The binder covers a largely helical surface of odorant-binding protein 39 from Bradysia, centred on the hydrophobic N-terminal helix and extending to the C-terminal helices and nearby loops.

Target sequence: MMKLICLILIVLTVERSYGLEDIEKILADCKTSEKVPDVEIMNFKNKVMSETKEAKCLTTCIMEKVELIKGNQINANGMMQLAKSMPNSNEKMLQSATEAVDECKPIKEADRCEYGFKVSKCLMDAAAKRQLSSIFA

Starting minibinder, 94 residues: MIEKVAKELRKILEESTAFTEEQKHLFDMPIDMIESDDDEEQNLAVLLIIVQLARNHLEKVAAETSDEEDRKNAEYHVKKAKKLEKILKEEINN

This is the structural model for those sequences.
């Protein structure tokens, strides 16, 4: 869960020139909108794993802000833009992103925060699989 | 293995002139998470991605900077990052 968000934040800062102020604004906006208590913000910033409801809502809000999910669905365009930002981006990387979206697209959750949590985990698993598979190719 | 590579990656982040303090903090977050997590296979894949992102940034800095010392520093650390990539790829393959 948290691993995917951290990787996305790295991509934003190194590939898309986001500064600390941009990252802090996303966190502050999500803290306010999701009513996230200070302890969960501290957990995130201090790299403490948390699977509370509020941590899941924070994760979901961040994914929405970076356009990876929209309206309880994976945003395919957002995923393709992220894939284009990755190292060694090429046709194979873009195809892998499409496959990850297709693999995780069937996830259904009525609870928005649980949806974001499950999707973040699914996408992290799919990315990890593609790294392991690419070694054999 | 994860701890050894993480230590070397942190050393690259600290010694390189290519990373802002904000970027060093952001890179360090997932490194800490994988060191405290027990999903070894996923953590190796995640660490490889982190190293690749660092290398890509270092290569971009080396190509774009007008400061000769920054360029030499970035190029030196690209070589270090590539060694870490090789170590991780071999570990995952074995």
């Amino acid at each position: 869960m948290m691993k995917l968000i951290c990787l996305i934040l790295i991509v934003l800062t190194v590939e898309r020139s986001y500064g600390l102020e941009d990252i802090e604004k996303i966190l502050a906006d999500c803290k306010t909108s999701e009513k996230v208590p200070d302890v969960e913000i501290m957990n995130f910033k201090n790299k403490v794993m948390s699977e509370t409801k509020e941590a899941k809502c924070l994760t979901t809000c961040i994914m929405e802000k970076v356009e990876l999910i929209k309206g309880n669905q994976i945003n395919a365009n957002g995923m393709m833009q992220l894939a284009k930002s990755m190292p060694n981006s090429n046709e194979k990387m873009l195809q892998s992103a499409t496959e990850a979206v297709d693999e995780c697209k069937p996830i259904k959750e009525a609870d928005r925060c649980e949806y974001g949590f499950k999707v973040s985990k699914c996408l992290m698993d799919a990315a990890a699989k593609r790294q392991l598979s690419s070694i054999f190719a | 293995m994860i701890e050894k590579v993480a230590k070397e990656l942190r050393k690259i982040l600290e010694e390189s002139t290519a990373f802002t303090e904000e970027q060093k903090h952001l890179f360090d977050m997932p490194i800490d998470m994988i060191e405290s997590d027990d999903d070894e296979e996923q953590n190796l894949a995640v660490l490889l991605i982190i190293v690749q992102l660092a290398r890509n940034h270092l290569e971009k800095v080396a190509a774009e900077t007008s400061d000769e010392e920054d360029r030499k520093n970035a190029e030196y650390h690209v070589k270090k990052a590539k060694k870490l990539e090789k170590i991780l790829k071999e570990e995952i393959n074995n």

Binder helices 2 and 3 lie against the target's Cys6, Leu7, Leu9, Ile10, Val11, Thr13 and Val14, a stretch flanked by the charged Lys3 and Glu15. Helix 2 also reaches target Leu20, Phe44 and Lys47, while helix 3 meets target Pro87 and Gln131. Helix 4 rests on target Leu132 and Ile135.

All structures and binding effects described here are computed predictions, not measurements. Each mutation is made in the binder and judged against the current lead, which at first is the starting design.

## Mutant 1: Glu22→Leu

With Glu22→Leu in helix 2, the design is expected to be a much stronger binder. Glutamate lies against target Leu20, whereas leucine covers both Leu20 and Gly19, probably a better match for this nonpolar patch. Elsewhere, binder His25 gains a hydrogen bond to the backbone of target Lys45, and binder Ala45 meets target Gln131. This mutant becomes the current lead.

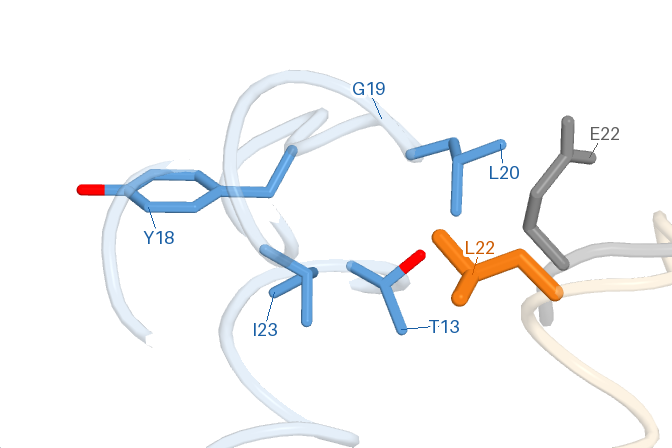
Glu22→Leu, with the old side chain in gray, the new one in orange, and target Thr13, Tyr18, Gly19, Leu20 and Ile23 in blue. Each close-up shows one of several predicted models, with close polar atoms joined by dashes; a bond that most other predictions lack is treated as absent in the text.

## Mutant 2: Asn56→Arg

Asn56→Arg in helix 3 is predicted to be neutral. Arginine stays against target Pro87 but loses asparagine's hydrogen bond to target Glu15, while binder Gln52 gains contact with Pro87. The bond may be dispensable, or the added packing may offset it. The current lead keeps Asn56.

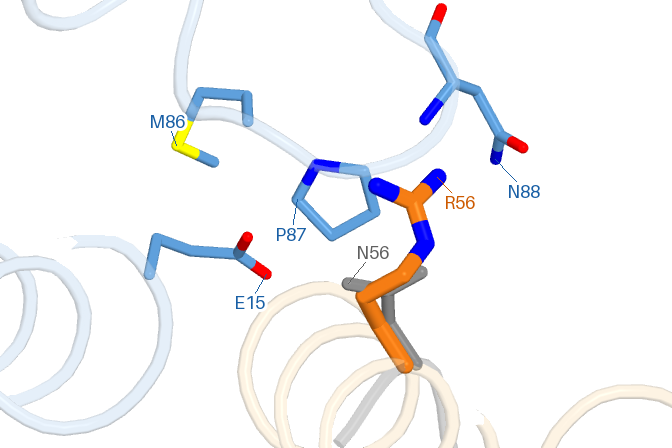
Asn56→Arg beside target Glu15, Met86, Pro87 and Asn88.

## Mutant 3: Lys60→Ile

Lys60→Ile, a turn further along helix 3, is predicted to be strongly deleterious. Lysine forms a salt bridge with target Glu15 and a hydrogen bond to the backbone of target Val14. The shorter, nonpolar isoleucine can form neither and only grazes Glu15, which likely explains the loss.

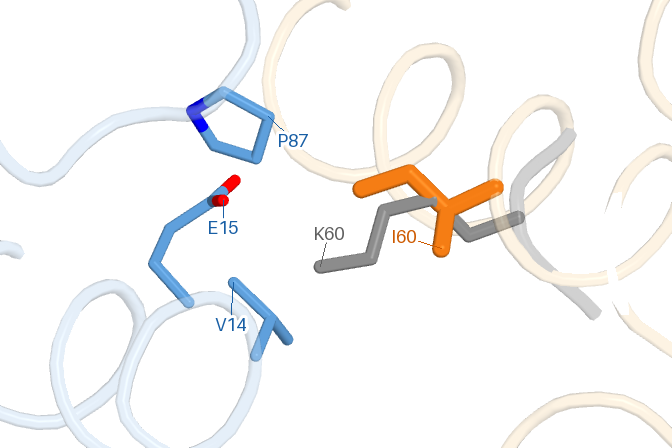
Lys60→Ile with target Val14, Glu15 and Pro87.

## Mutant 4: Asn43→Leu

Asn43→Leu, early in helix 3, is expected to give a much weaker binder. Asparagine hydrogen-bonds to target Lys3, which leucine hardly contacts. Binder Ile34 and Asp37 also stop packing against Lys3, and binder Gln42 loses its hydrogen bond to it. Asn43 thus seems to hold the lysine within a wider polar network.

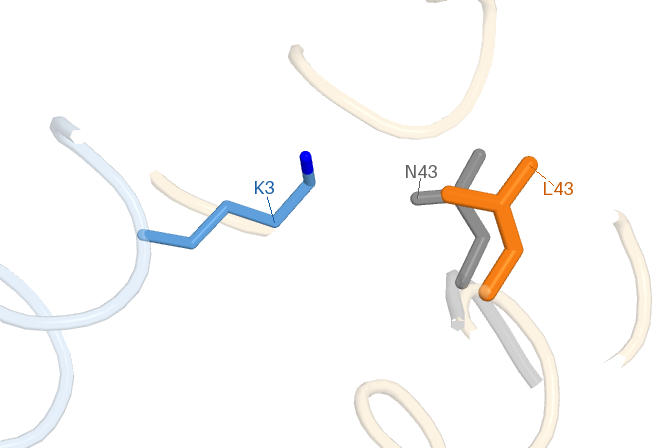
Asn43→Leu next to target Lys3.

## Mutant 5: Lys60→Arg

The helix 3 mutant Lys60→Arg is expected to bind about as well as the current lead. Arginine reproduces both the salt bridge to target Glu15 and the hydrogen bond to the backbone of target Val14. Either long, positive side chain appears to serve, and lysine stays.

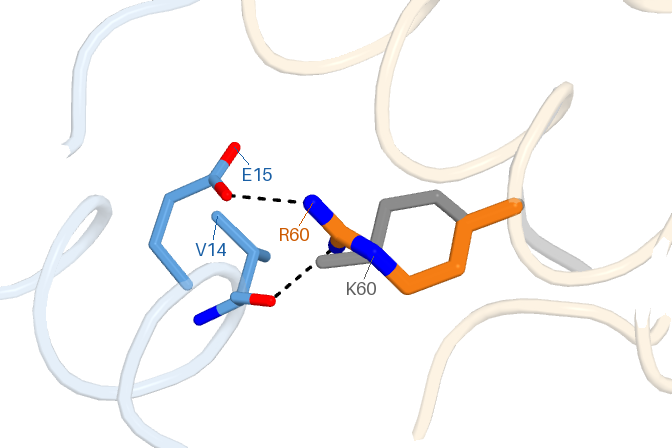
Lys60→Arg alongside target Val14 and Glu15.

## Mutant 6: Lys60→Glu

Reversing the same charge with Lys60→Glu is predicted to be deleterious. The bond to target Val14 disappears, and the salt bridge gives way to a negative charge close to target Glu15, which presumably repels it. The contacts do not explain why this costs less than isoleucine.

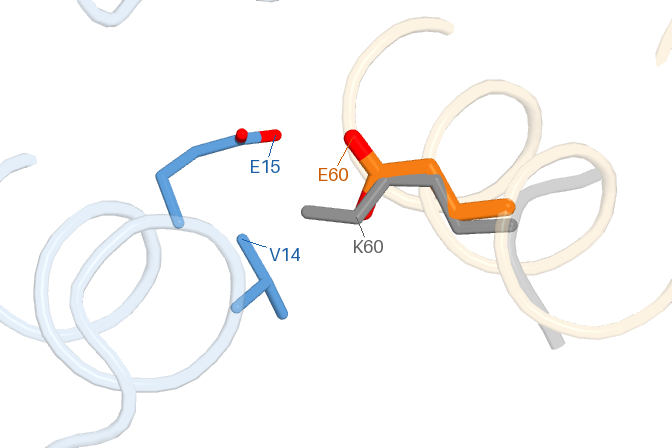
Lys60→Glu with target Val14 and Glu15.

## Mutant 7: Gln23→Ser

Gln23→Ser in helix 2 is expected to make a far weaker binder. Glutamine rests on target Thr13 and hydrogen-bonds to its backbone. Serine, though also polar, seems too short for this and only brushes target Thr13 and Val14. Binder Lys60 loses its bond to the Val14 backbone as well.

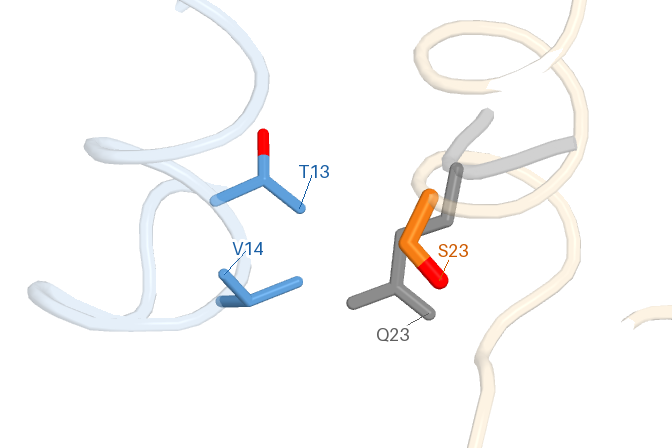
Gln23→Ser near target Thr13 and Val14.

## Mutant 8: His57→Leu

In helix 3, His57→Leu is predicted to be strongly deleterious. Both side chains lie against target Val14, so the cause may be indirect. Binder Gln23 loses its backbone hydrogen bond to target Thr13, and binder Leu26 and Phe27 lose packing with target Thr13 and Val14, respectively. New contacts from binder Leu26, Met33 and Asn56 to target Ile10, Met49 and Asn88, in that order, apparently do not compensate.

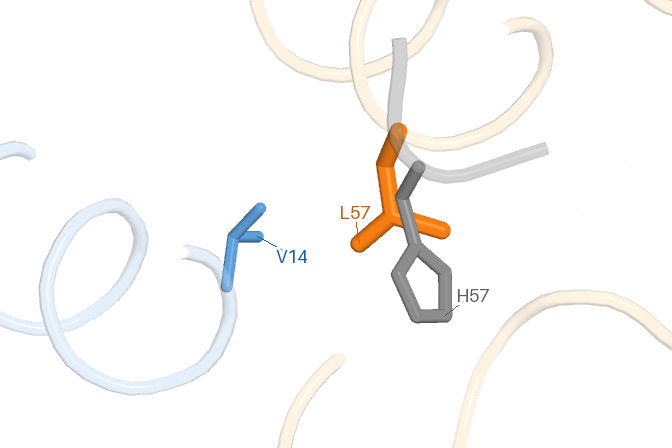
His57→Leu beside target Val14.

## Mutant 9: Glu41→Arg

Glu41→Arg, near the start of helix 3, is predicted to be neutral. Either side chain touches target Leu132, suggesting that this contact uses the hydrocarbon stem and cares little about the charge at its tip. The mutation is not carried forward.

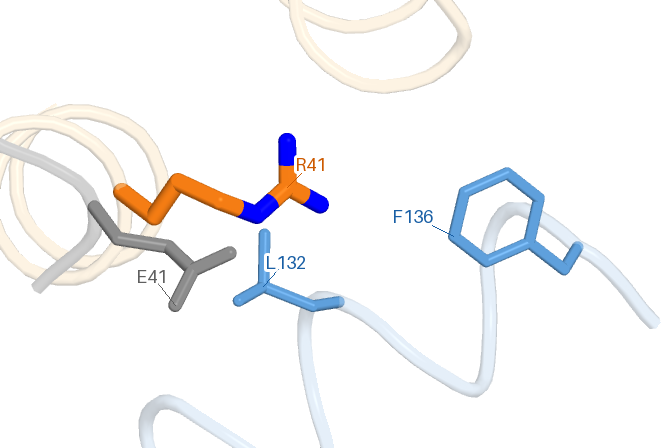
Glu41→Arg with target Leu132 and Phe136.

## Mutant 10: Gln23→Trp

The Gln23→Trp mutant, altered in helix 2, is expected to be a much weaker binder. Its placement cannot be modelled reliably, so the new contacts are unknown. Like serine, tryptophan may be unable to reproduce glutamine's fit against target Thr13 and its backbone.

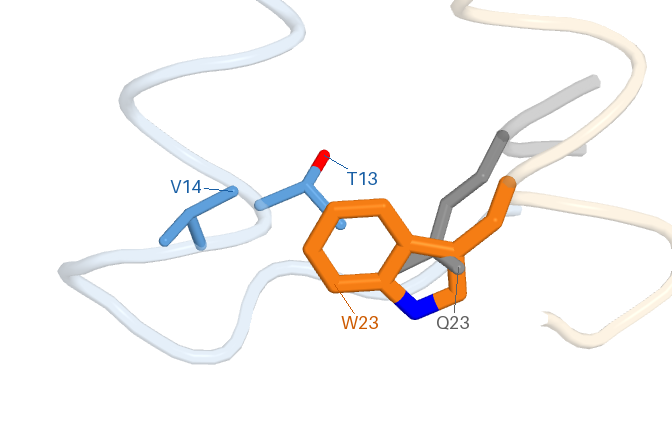
Gln23→Trp shown with target Thr13 and Val14.

## Mutant 11: Met29→Ile

Met29→Ile in helix 2 is predicted to be deleterious. Methionine spans target Cys6, Phe44 and Lys47, while isoleucine keeps only Cys6 and Lys47. The shorter, branched side chain probably cannot reach the aromatic ring, and a new contact between binder Met33 and target Met49 does not appear to make up for it.

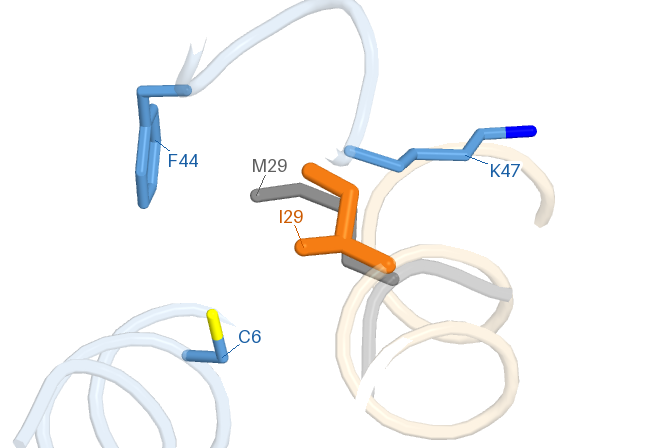
Met29→Ile among target Cys6, Phe44 and Lys47.

## Mutant 12: Asp37→Trp

Asp37→Trp, in the loop between helices 2 and 3, is expected to yield a much weaker binder. Aspartate both touches target Lys3 and pairs with its charge. Tryptophan contacts target Lys3 and Met49 but has no salt bridge, so charge pairing seems to matter more here than added surface.

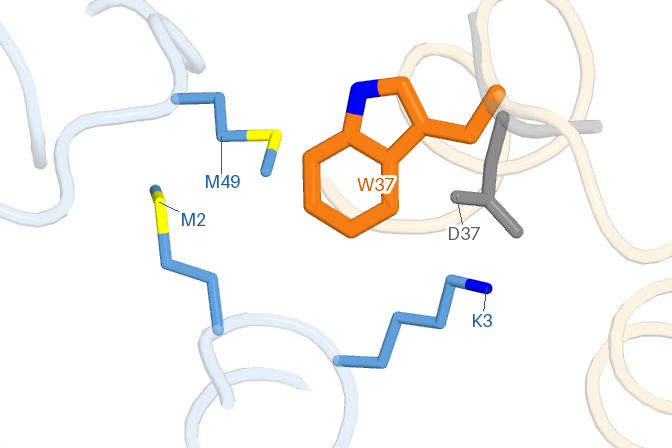
Asp37→Trp near target Met2, Lys3 and Met49.

## Mutant 13: Leu22→Ala

Leu22→Ala in helix 2 is predicted to be strongly deleterious. Alanine retains leucine's contact with target Leu20 but gives up Gly19, although binder Leu26 now reaches target Ile23. Taken with the original glutamate, this suggests that the site needs a side chain that is both nonpolar and large enough to cover the patch.

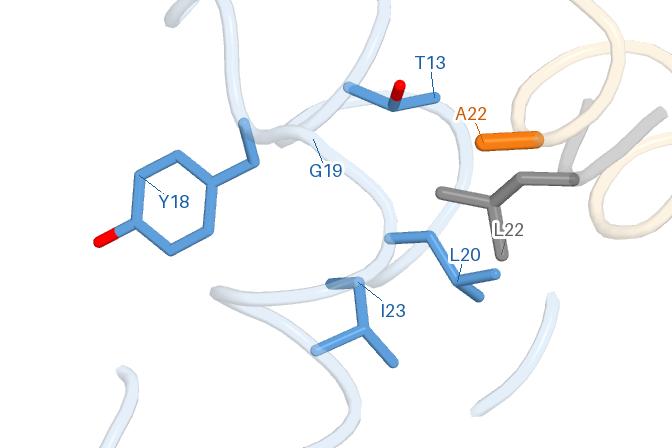
Leu22→Ala with target Thr13, Tyr18, Gly19, Leu20 and Ile23.

## Mutant 14: Leu26→Trp

With Leu26→Trp in the middle of helix 2, the design is expected to be a far weaker binder. Leucine sits on target Leu9 and Thr13. Tryptophan keeps Leu9, leaves Thr13 and extends to target Ile23 and Phe44, while binder Met29 loses Phe44. The large ring plausibly displaces its neighbour from a useful contact.

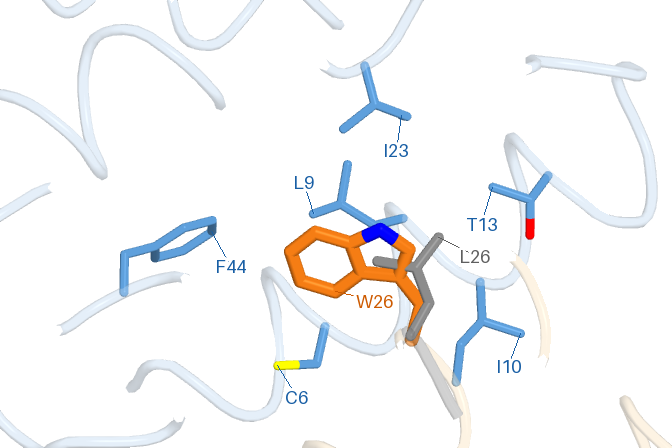
Leu26→Trp among target Cys6, Leu9, Ile10, Thr13, Ile23 and Phe44.

## Mutant 15: Pro30→Leu

Pro30→Leu in helix 2 is predicted to be beneficial. Proline touches target Cys6 and Ile10, and leucine adds target Lys3 and Leu7. Binder Leu26 also gains Ile10, though binder Phe27, Ile34 and Leu53 lose target Val14, Lys3 and Ile10, respectively. Leucine likely fills the space against the target helix more fully, and it may steady helix 2 by supplying the backbone NH that proline lacks. This mutant, which retains Leu22, becomes the current lead.

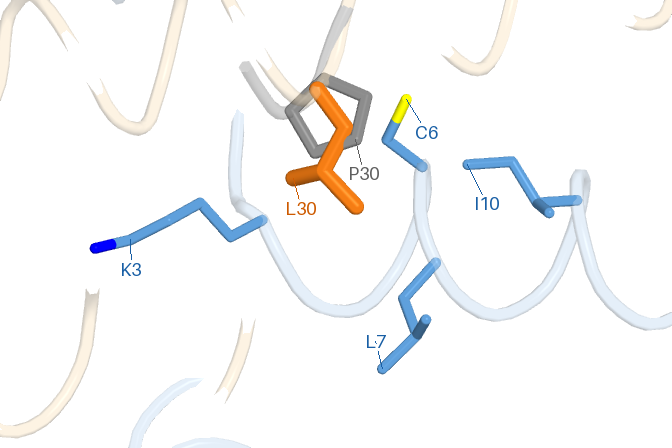
Pro30→Leu beside target Lys3, Cys6, Leu7 and Ile10.

## Mutant 16: Leu30→Val

Leu30→Val at the same site is expected to give a weaker binder. Valine holds target Cys6 and Leu7 but loses Lys3 and Ile10. Nearby, binder Val46 takes over Leu7 from binder Ile49, and binder Leu53 regains Ile10. Since valine also has a backbone NH, leucine's advantage over it probably lies in its reach, perhaps helped by a greater preference for helices.

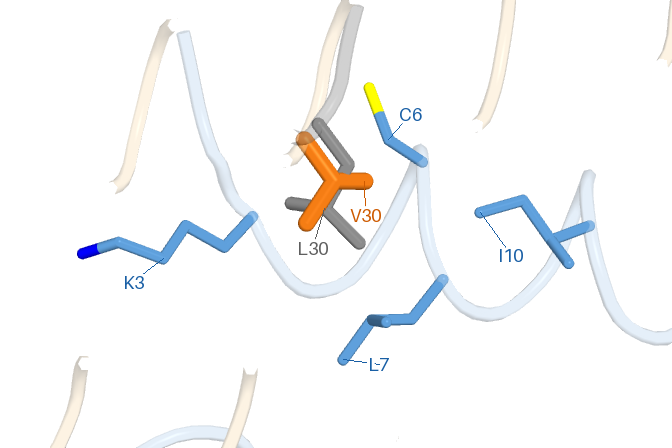
Leu30→Val with target Lys3, Cys6, Leu7 and Ile10.

## Mutant 17: Asn43→Trp

Asn43→Trp in helix 3 is predicted to be strongly deleterious. The hydrogen bond to target Lys3 is exchanged for packing against target Lys3, Met124 and Ala128. Binder Phe27, Ile34 and Val46 gain contacts, but binder Leu22 loses target Thr13 and Gly19, and binder Gln23 loses its bond to the Thr13 backbone. As with leucine at this position, a hydrophobic side chain seems a poor substitute for the small amide.

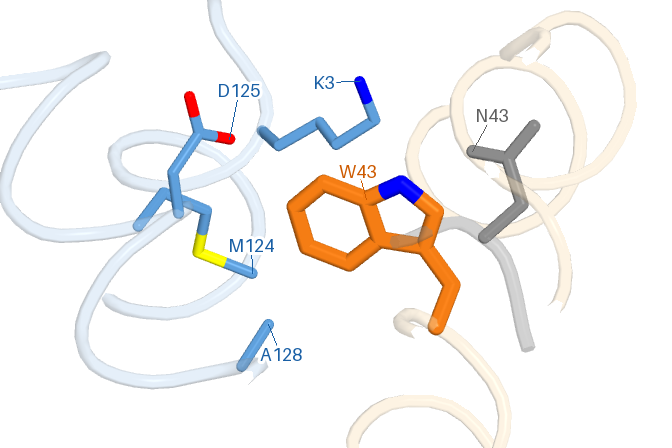
Asn43→Trp among target Lys3, Met124, Asp125 and Ala128.

## Mutant 18: Asn93→Ser

Asn93→Ser, at the end of helix 4, is predicted to be neutral. Asparagine lies against target Phe136, whereas serine makes only glancing contact with target Ile135 and Phe136. This peripheral packing seems to contribute little. Asn93 stays.

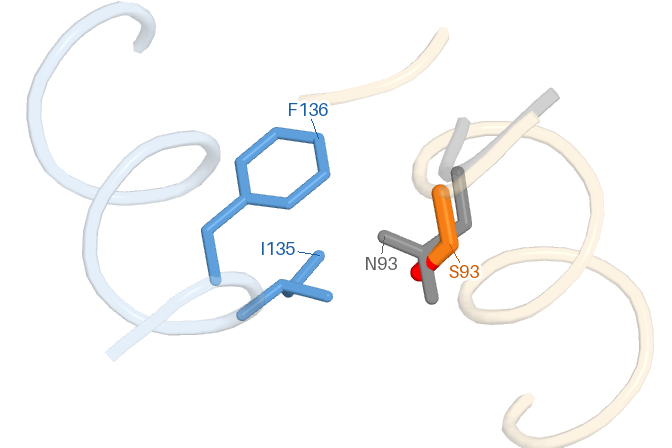
Asn93→Ser near target Ile135 and Phe136.

## Mutant 19: Lys60→Arg

Lys60→Arg in helix 3, now made alongside Leu30, is expected to leave binding about the same. In the current lead, lysine has only the salt bridge to target Glu15. Arginine keeps it and restores the hydrogen bond to the backbone of target Val14, which suggests that the charge pair is the more important interaction. Lysine is retained.

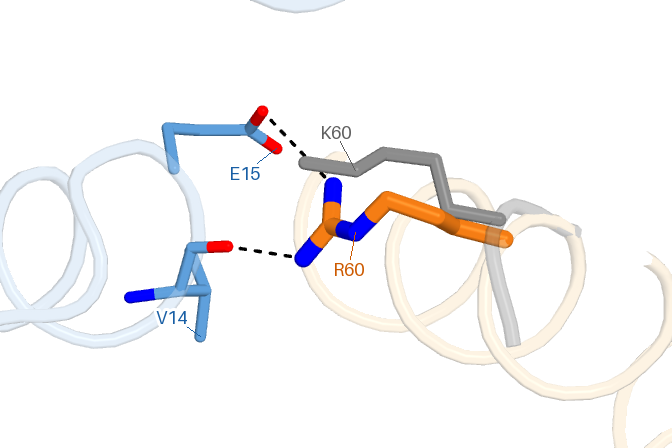
Lys60→Arg next to target Val14 and Glu15.

## The final design

The best design overall carries Glu22→Leu and Pro30→Leu. It is expected to be a much stronger binder than the starting design, and its interface is modelled with confidence.

Final sequence: MIEKVAKELRKILEESTAFTELQKHLFDMLIDMIESDDDEEQNLAVLLIIVQLARNHLEKVAAETSDEEDRKNAEYHVKKAKKLEKILKEEINN

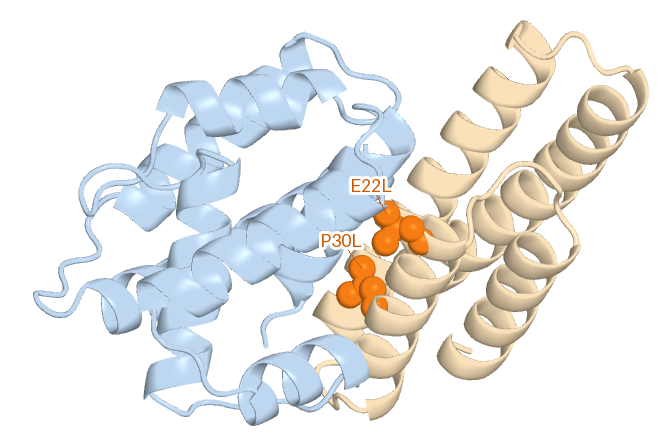
The final complex, with the target in pale blue, the binder in pale orange, and the mutated side chains Leu22 and Leu30 as orange spheres.

## What this target wants from a binder

The predictions favor medium-sized hydrophobic side chains along binder helix 2. Leucine at 22 covers the patch around target Gly19 and Leu20, leucines at 26 and 30 lie along the target's N-terminal helix, and methionine at 29 reaches target Phe44.

At the ends of that target helix, they favor specific polar partners. Target Lys3 is best served by binder Asp37 and Asn43, the backbone of target Thr13 by binder Gln23, and target Glu15 by lysine or arginine at binder position 60. Histidine is preferred to leucine at binder position 57, beside target Val14. Binder positions 41, 56 and 93 each tolerate the substitution tried.

The predictions argue against shortening the binder side chains at 22, 23, 29 or 30, against tryptophan at 23, 26, 37 or 43, and against removing the positive charge at 60. Added hydrophobic contact is favored where it fits a nonpolar patch, and disfavored where it replaces a polar partner of target Lys3, Thr13 or Glu15.